# Side-chain changes in a minibinder against an S-layer homology domain-containing protein

The target is an S-layer homology domain-containing protein from Eubacteriales.

Target sequence: MSGTGEKTFSPDSAITREQMAVIMQRYAQRLGYTLPVARKAVTFTDENQITGSIKGAVQRVQQAGIMSGKGNNRFGPKDSATRAEAAVVLRRFVEVVIDRDTAGGWGQNDAGRWLYYLDGKPVTGWKQIEGKWYWFDAAGLMQAGGWKQVGDSWYYFYPDGSMAVSTKVDGYEVGPDGVRKEKE

Starting binder sequence: QLTLEEKIKRFKKQMEVIKEKILEAMRERYKSYRFSPEEREKRIKKVEKTLKQLFELMLEEVLKQSQ

Modelled complex:
């Protein structure tokens, strides 16, 4: 009888899902960053299996869109994370937390074009920022420096991208909603 | 049963694979935002630093489980 007990340990079961959640939350706290609330809170069917001191972290990473449930509304707090799962979760963490300075406000690309980031993604379409309206194309690039037709209406955007309101531009009256009126 | 040294080596190998997958994905993402090569490299370095720090925290947790 061999008493060595030398068995290969499974490498993919080193970290549980709840441990990933608490580590990511603690890291964000170390950066001084409060994870965003981008999703409604989920009460998982196995919530009672989550370590009590970790429940807040699980809620935070779920609401931030970093970790989600597994089928049947389970979180699987004691399940080991696979390599594929960790890659997805950590990439989302990077997008939400590390890129937040790019995505939590204004950013410029190489060509000097402005984008506005929200939760790791550039916004598209209409967006009100600090009381002023902006328009971003499908690539997330801010419209600026001229007239733009959006739907059936024309709007004027200043060089800083803000929409003209309640004024006259190039002889056209622009209403409080930014819509260009016909010349009289 | 793996020795402590073998567990650490396997963990680091797994984390390196994950790190490289994420860095590749982020490089592709940053191309779509049309950042300069200099800006992309700056962001990739920040991502890599972050992942290394997270992996160190995860390794600490794995080592606690070995106690």
């Amino acid at each position: 009888m061999s008493g060595t007990g030398e068995k290969t340990f499974s490498p993919d079961s080193a970290i549980t899902r709840e441990q990933m959640a608490v580590i990511m939350q603690r890291y964000a706290q170390r950066l001084g960053y409060t994870l965003p609330v981008a999703r409604k809170a989920v009460t998982f069917t196995d919530e009672n299996q989550i370590t009590g001191s970790i429940k807040g972290a699980v809620q935070r990473v779920q609401q931030a869109g970093i970790m989600s449930g597994k089928g049947n509304n389970r979180f699987g707090p004691k399940d080991s994370a696979t390599r594929a799962e960790a890659a997805v979760v950590l990439r989302r963490f990077v997008e939400v937390v590390i890129d937040r300075d790019t995505a939590g406000g204004w950013g410029q690309n190489d060509a000097g074009r402005w984008l506005y980031y929200l939760d790791g993604k550039p916004v598209t379409g209409w967006k009100q920022i600090e009381g002023k309206w902006y328009w971003f194309d499908a690539a997330g690039l801010m419209q600026a420096g001229g007239w733009k037709q959006v739907g059936d209406s024309w709007y004027y955007f200043y060089p800083d991208g803000s929409m003209a309101v309640s004024t006259k531009v190039d002889g056209y009256e622009v209403g409080p909603d930014g819509v260009r009126k016909e010349k009289e | 049963q793996l020795t402590l040294e073998e567990k650490i080596k396997r963990f680091k190998k797994q984390m390196e694979v994950i790190k490289e997958k994420i860095l590749e994905a982020m490089r592709e993402r940053y191309k779509s935002y049309r950042f300069s090569p200099e800006e992309r490299e700056k962001r990739i370095k920040k991502v890599e630093k972050t992942l290394k720090q997270l992996f160190e925290l995860m390794l600490e947790e794995v080592l606690k489980q070995s106690q």

All structures and binding outcomes described here are computational predictions, not measurements.

## Step 1: Q53K

Q53K leaves predicted binding about the same, and the starting design remains the parent sequence. In binder helix 2, Q53 rests against target Y27 and hydrogen-bonds to it. Lysine keeps the packing without the bond, suggesting that the bond contributes little.

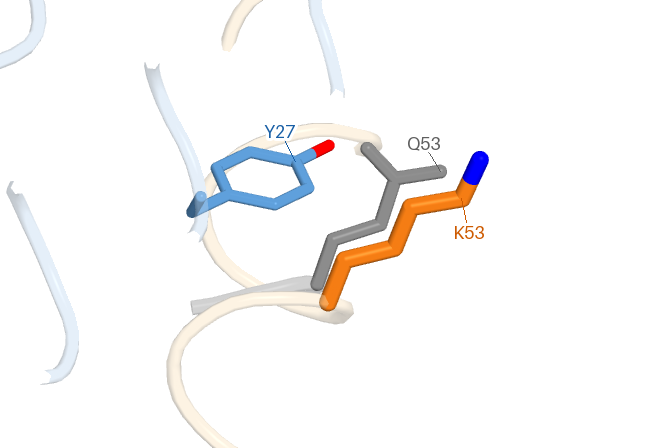
Binder Q53K beside target Y27, with the old side chain gray, the new one orange and target residues blue. Only one of the repeated predictions is pictured each time, with dashes for its possible hydrogen bonds; the description keeps to bonds found in a majority of the models.

## Step 2: L2D+R43I

L2D+R43I gives a poorer predicted binder and is dropped. Loop residue L2 has no steady contact, whereas aspartate brings a like charge near target D12. In helix 2, R43 grazes target D99 and T102, while isoleucine grazes I98 and T102. The binder shifts, separating its T50 from target I98 and its V62 from target A14. Either change could hurt, as both make the binder more negative near acidic residues.

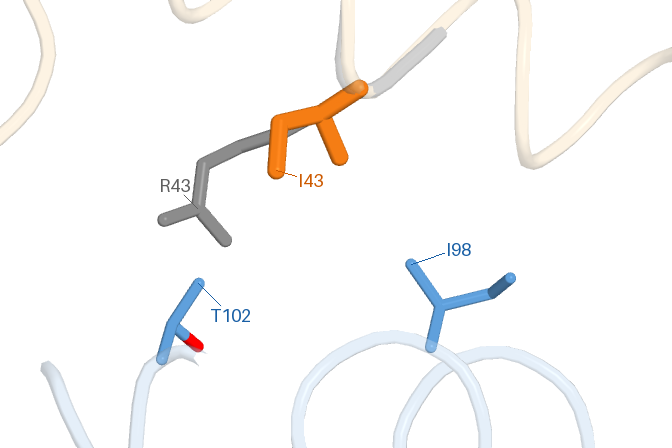
R43I with target I98 and T102, the old binder overlaid on the new pose.

## Step 3: L54F+M58F

Predicted binding is much weaker with L54F+M58F, so neither change is kept. In helix 2, F54 extends the leucine's contacts with target Y27 and F93 to I23, M24 and L90, while F58 keeps I15 and I23 but loses L90. The binder moves: its E61 trades packing against target Q19 for I23 and a salt bridge to R26, and its K46 leaves target I98. Together, the rigid rings may be too bulky for this hydrophobic patch.

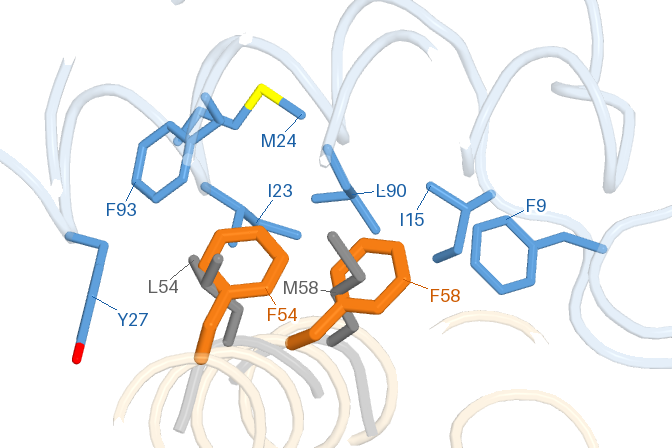
L54F+M58F among target F9, I15, I23, M24, Y27, L90 and F93.

## Step 4: I18D+L57F

I18D+L57F is predicted to destabilize the complex and is discarded. In helix 1, I18 lies against target R83 and A87, which aspartate only brushes. In helix 2, F57 reaches beyond target I23 to R26, Y27 and R30. The pose shifts, adding some packing elsewhere but costing binder K46 its contact with target I98, T50 its contact with Y27, and Q53 its hydrogen bond. Lost hydrophobic packing at 18 is a plausible cause, though the ring may also contribute.

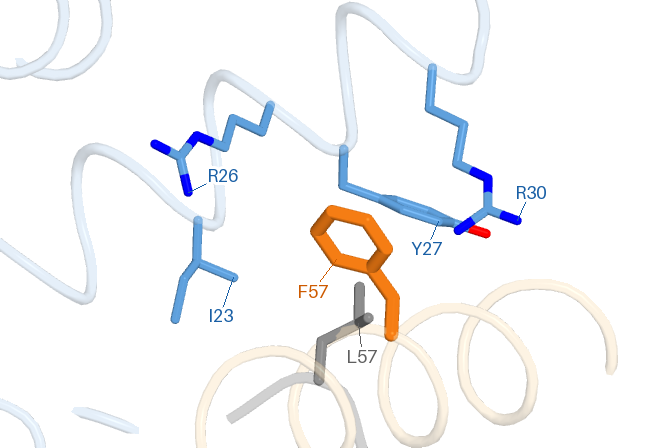
L57F beside target I23, R26, Y27 and R30.

## Step 5: R29V+Y33F

R29V+Y33F yields a far poorer predicted binder, and the parent sequence stands. R29, in helix 1, forms salt bridges with target E95 and D99; the short, neutral valine only skims R91. Neither Y33 nor F33 makes a steady contact here. The binder shifts, and its I22 loses target R91. The missing charge pairing is the likelier explanation, although the changes are not tested separately.

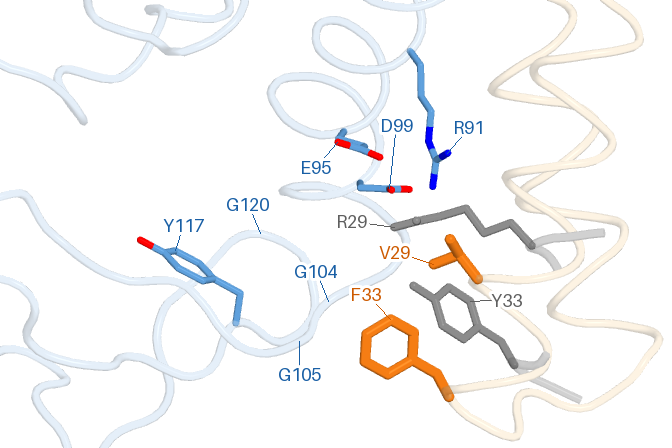
R29V+Y33F with target R91, E95, D99, Y117 and nearby glycines.

## Step 6: L57M

With L57M, predicted binding is stronger, and this variant becomes the parent sequence. Leucine contacts target I23, while methionine covers both I23 and Y27. Its longer, flexible side chain probably reaches the tyrosine without disturbing the rest of helix 2.

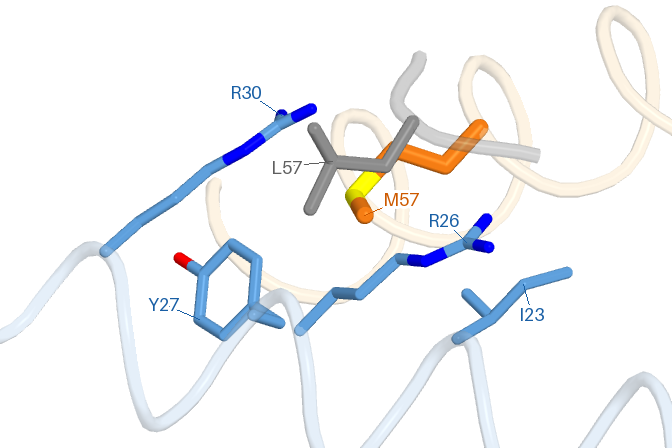
L57M beside target I23, R26, Y27 and R30.

## Step 7: K7D

K7D makes no appreciable difference to predicted binding and is not retained. In the parent sequence, binder K7 leans on target F9 and hydrogen-bonds to S13, whereas aspartate only grazes S10. These contacts near the start of helix 1 appear dispensable.

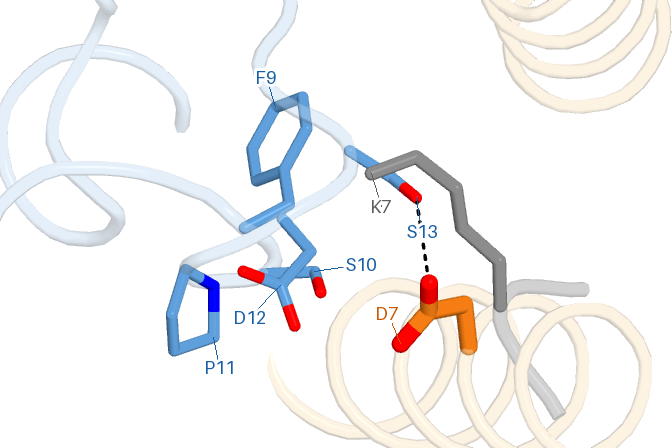
K7D near target F9, S10, P11, D12 and S13.

## Step 8: I18M+R29E

I18M+R29E is predicted to destabilize the complex severely and is set aside. M18 keeps the isoleucine's contacts with target A86 and A87 but exchanges R83 for L90. E29 replaces the salt bridges to target E95 and D99 with a like charge near E95. As the pose shifts, binder I22 loses target R91 and binder M58 loses target L90. Repulsion at 29 would fit step 5, but a cost from M18 cannot be excluded.

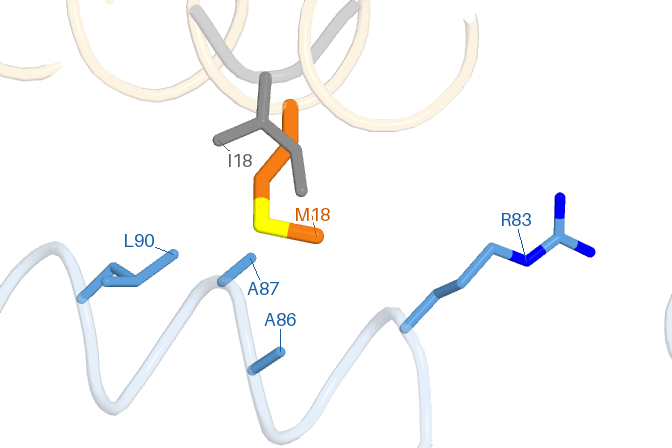
I18M against target R83, A86, A87 and L90.

## Step 9: Q14N+Y33L

Q14N+Y33L produces a better predicted binder, and both helix 1 changes enter the parent sequence. Q14 only brushes target R83, while the shorter asparagine settles against it. Y33, which by now contacts target G107 and Q108, gives way to a leucine lying against T102 and Y117. The pose adjusts, perhaps seating the helix better at both sites; the gain cannot be assigned to either change alone.

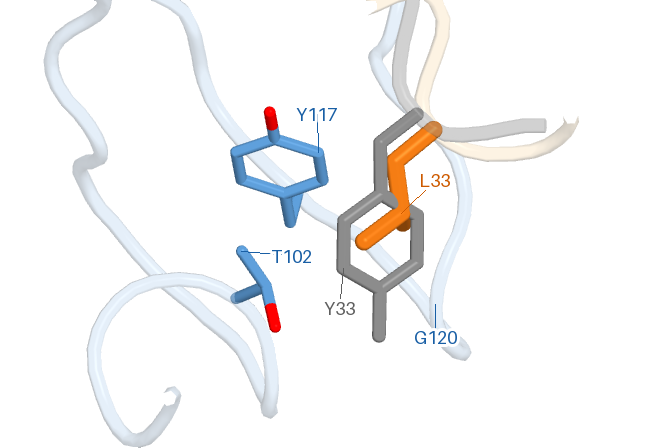
Y33L with target T102, Y117 and G120, the old binder overlaid on the new pose.

## Step 10: Q1H+A25I

Predicted binding holds roughly steady with Q1H+A25I, and the parent sequence stays. Binder position 1 has no stable contact as either residue. In helix 1, alanine and isoleucine at 25 both rest against target R91, so the added bulk finds no new partner.

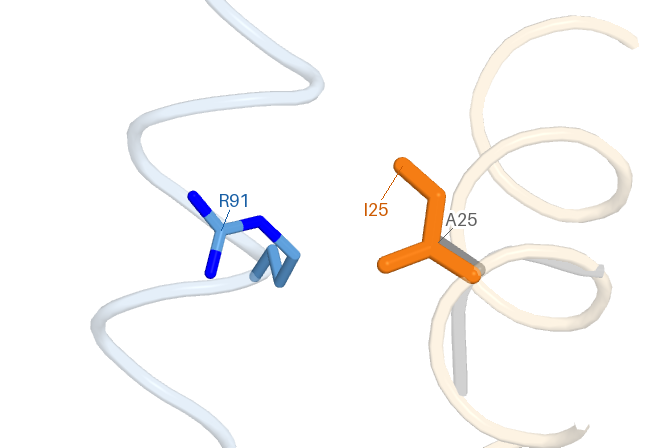
A25I beside target R91.

## Step 11: R34G+L54I

R34G+L54I is about as good a predicted binder as the parent sequence and is not adopted. Glycine removes the faint contacts of loop residue R34 with target P122, A138 and A139. I54 retains target Y27 and F93 and adds L90, suggesting that this site accepts either aliphatic isomer.

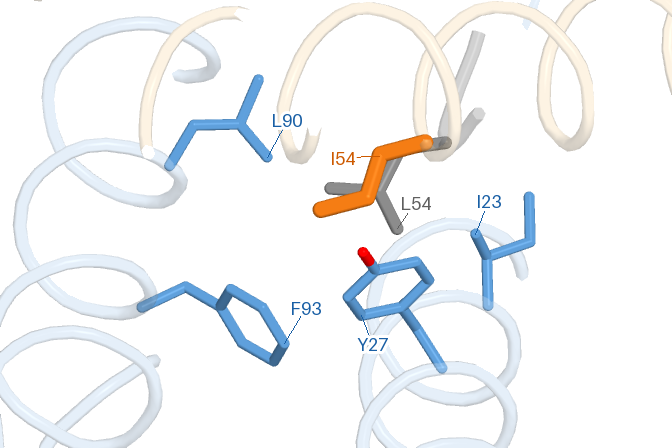
L54I among target I23, Y27, L90 and F93.

## Step 12: Q53E

Q53E has little effect on predicted stability and is not carried forward. Glutamate preserves both the packing and the hydrogen bond with target Y27. Elsewhere, binder N14 gains a hydrogen bond to target R83, while binder M57 loses a contact with target R26. Together with step 1, this suggests that position 53 tolerates either charge.

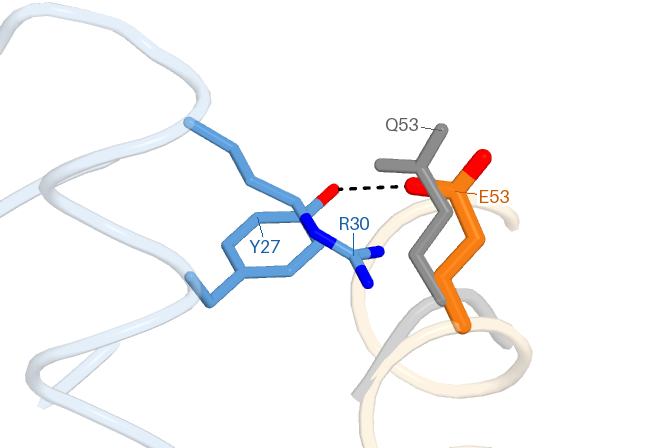
Q53E with target Y27 and R30.

## Step 13: F35P

Predicted binding is weaker with F35P, which is dropped. F35, in the loop between the binder helices, lies against target T102, whereas proline only grazes D110. A new contact between binder L51 and target V94 does not compensate. The cost may come from the lost ring, from proline's restricted backbone, or from both.

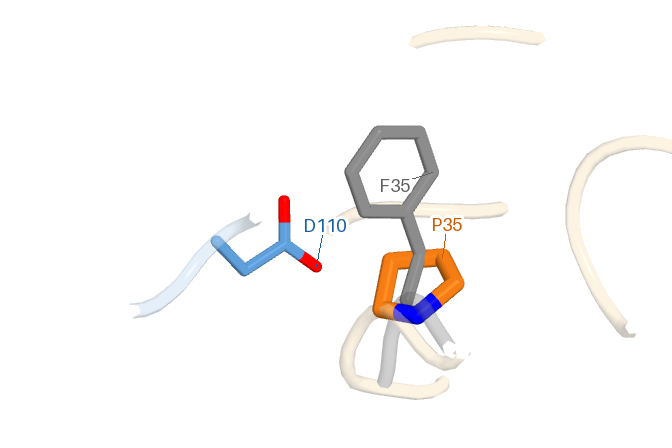
F35P near target D110, the old binder overlaid on the new pose.

## Step 14: Q1H

Q1H alone leaves predicted binding essentially unchanged and is not kept. As in step 10, neither side chain at the binder's N-terminus engages the target consistently.

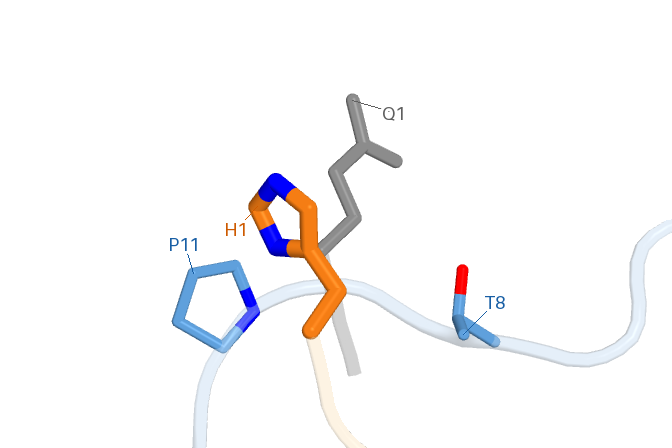
Q1H with target T8 and P11.

## Step 15: S32A+M58Q

S32A+M58Q makes a poorer predicted binder and is discarded. Position 32 in helix 1 has no steady contact before or after. M58 nestles among target I15, M20, I23 and L90, but glutamine keeps only I15. A polar amide in this hydrophobic pocket probably explains the loss, although the change is not isolated.

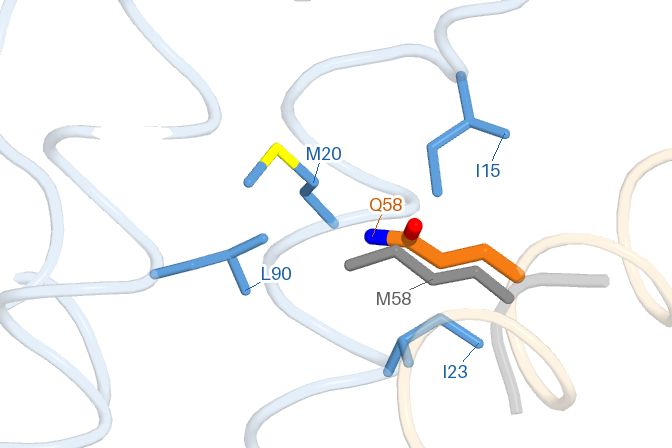
M58Q among target I15, M20, I23 and L90.

## Step 16: N14D

With N14D, predicted binding is about equal to that of the parent sequence, which is retained. Aspartate replaces packing against target R83 with a salt bridge and also contacts F9. The cost of stripping water from the charges may offset their attraction.

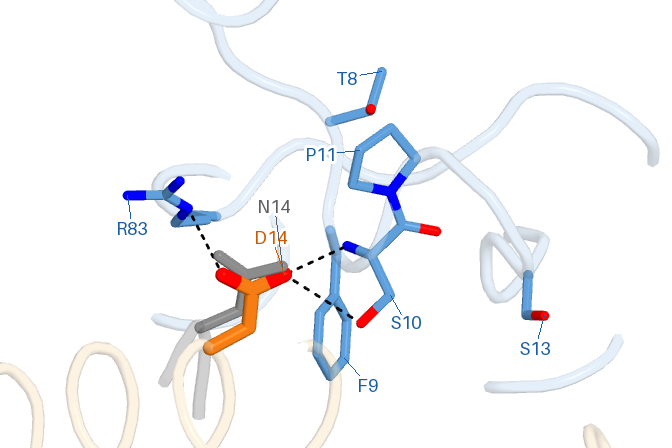
N14D with target R83, F9 and neighboring residues.

## Step 17: R29K

R29K is predicted neither to stabilize nor to destabilize the complex appreciably, and arginine stays. In the current parent sequence, R29 rests against target E95 and hydrogen-bonds to T102. Lysine keeps that bond and forms salt bridges with E95 and D99. Other contacts rearrange, with binder M26 moving from target V94 to D99 and binder L33 leaving target Y117. Either long, positive side chain seems to suit this acidic patch.

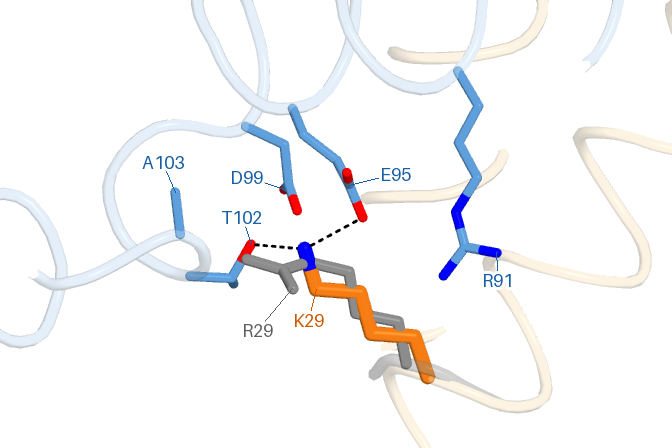
R29K with target R91, E95, D99, T102 and A103.

## Step 18: E38M

Predicted binding is much the same with E38M, which is not adopted. Neither glutamate nor methionine at this helix 2 position makes a steady contact with the target.

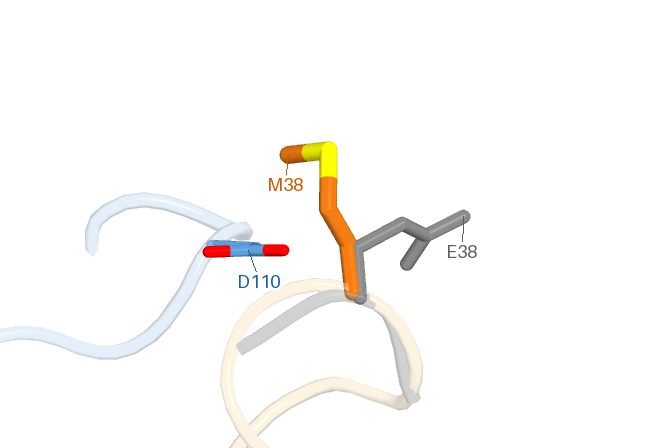
E38M with target D110, the old binder overlaid on the new pose.

## Q14N+Y33L+L57M

The best design overall combines the changes from steps 6 and 9. It is a better predicted binder than the starting design, and its interface is modelled with confidence.

Final binder sequence: QLTLEEKIKRFKKNMEVIKEKILEAMRERYKSLRFSPEEREKRIKKVEKTLKQLFEMMLEEVLKQSQ

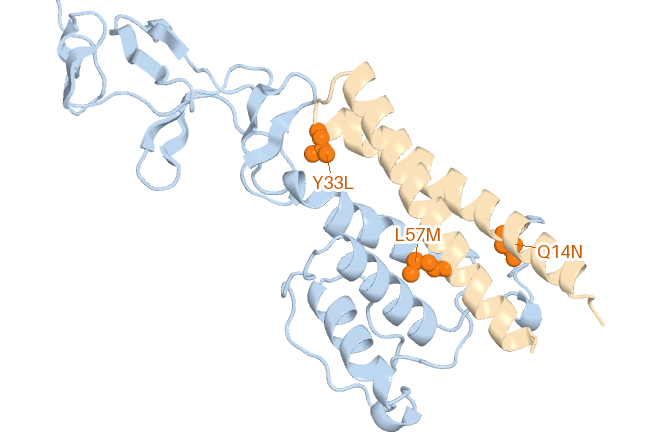
The final complex, with the target pale blue, the binder pale orange and the changed side chains as orange spheres.

## What the predictions favor

The predictions favor a hydrophobic face spanning both binder helices. In helix 1, I18, I22 and M26 cover the target stretch from R83 to E95. In helix 2, V47, T50, L54, F55, M57 and M58 meet target I15, M20, I23, Y27, L90, F93, V94 and I98. Medium-sized nonpolar side chains fit best among those tried: isoleucine at 18, leucine or isoleucine at 54, and methionine at 57 and 58. Of these, only L57M is a gain on its own.

Around this core, the target's acidic E95, D99 and D101 favor positive partners: arginine or lysine at binder position 29, and arginine at 43, which forms salt bridges with D99 and D101 in the final model. Binder F35 is worth keeping against target T102, as is L33 combined with asparagine or aspartate at 14. Binder positions 1, 7, 25, 34, 38 and 53 tolerate the changes tried.

Proline at binder position 35 is disfavored. On evidence from paired changes only, the predictions also argue against phenylalanines at both 54 and 58, polar residues at 18 or 58, an acidic residue at 2, and loss of positive charge at 29 or 43. Additional contacts or salt bridges do not by themselves ensure stronger predicted binding.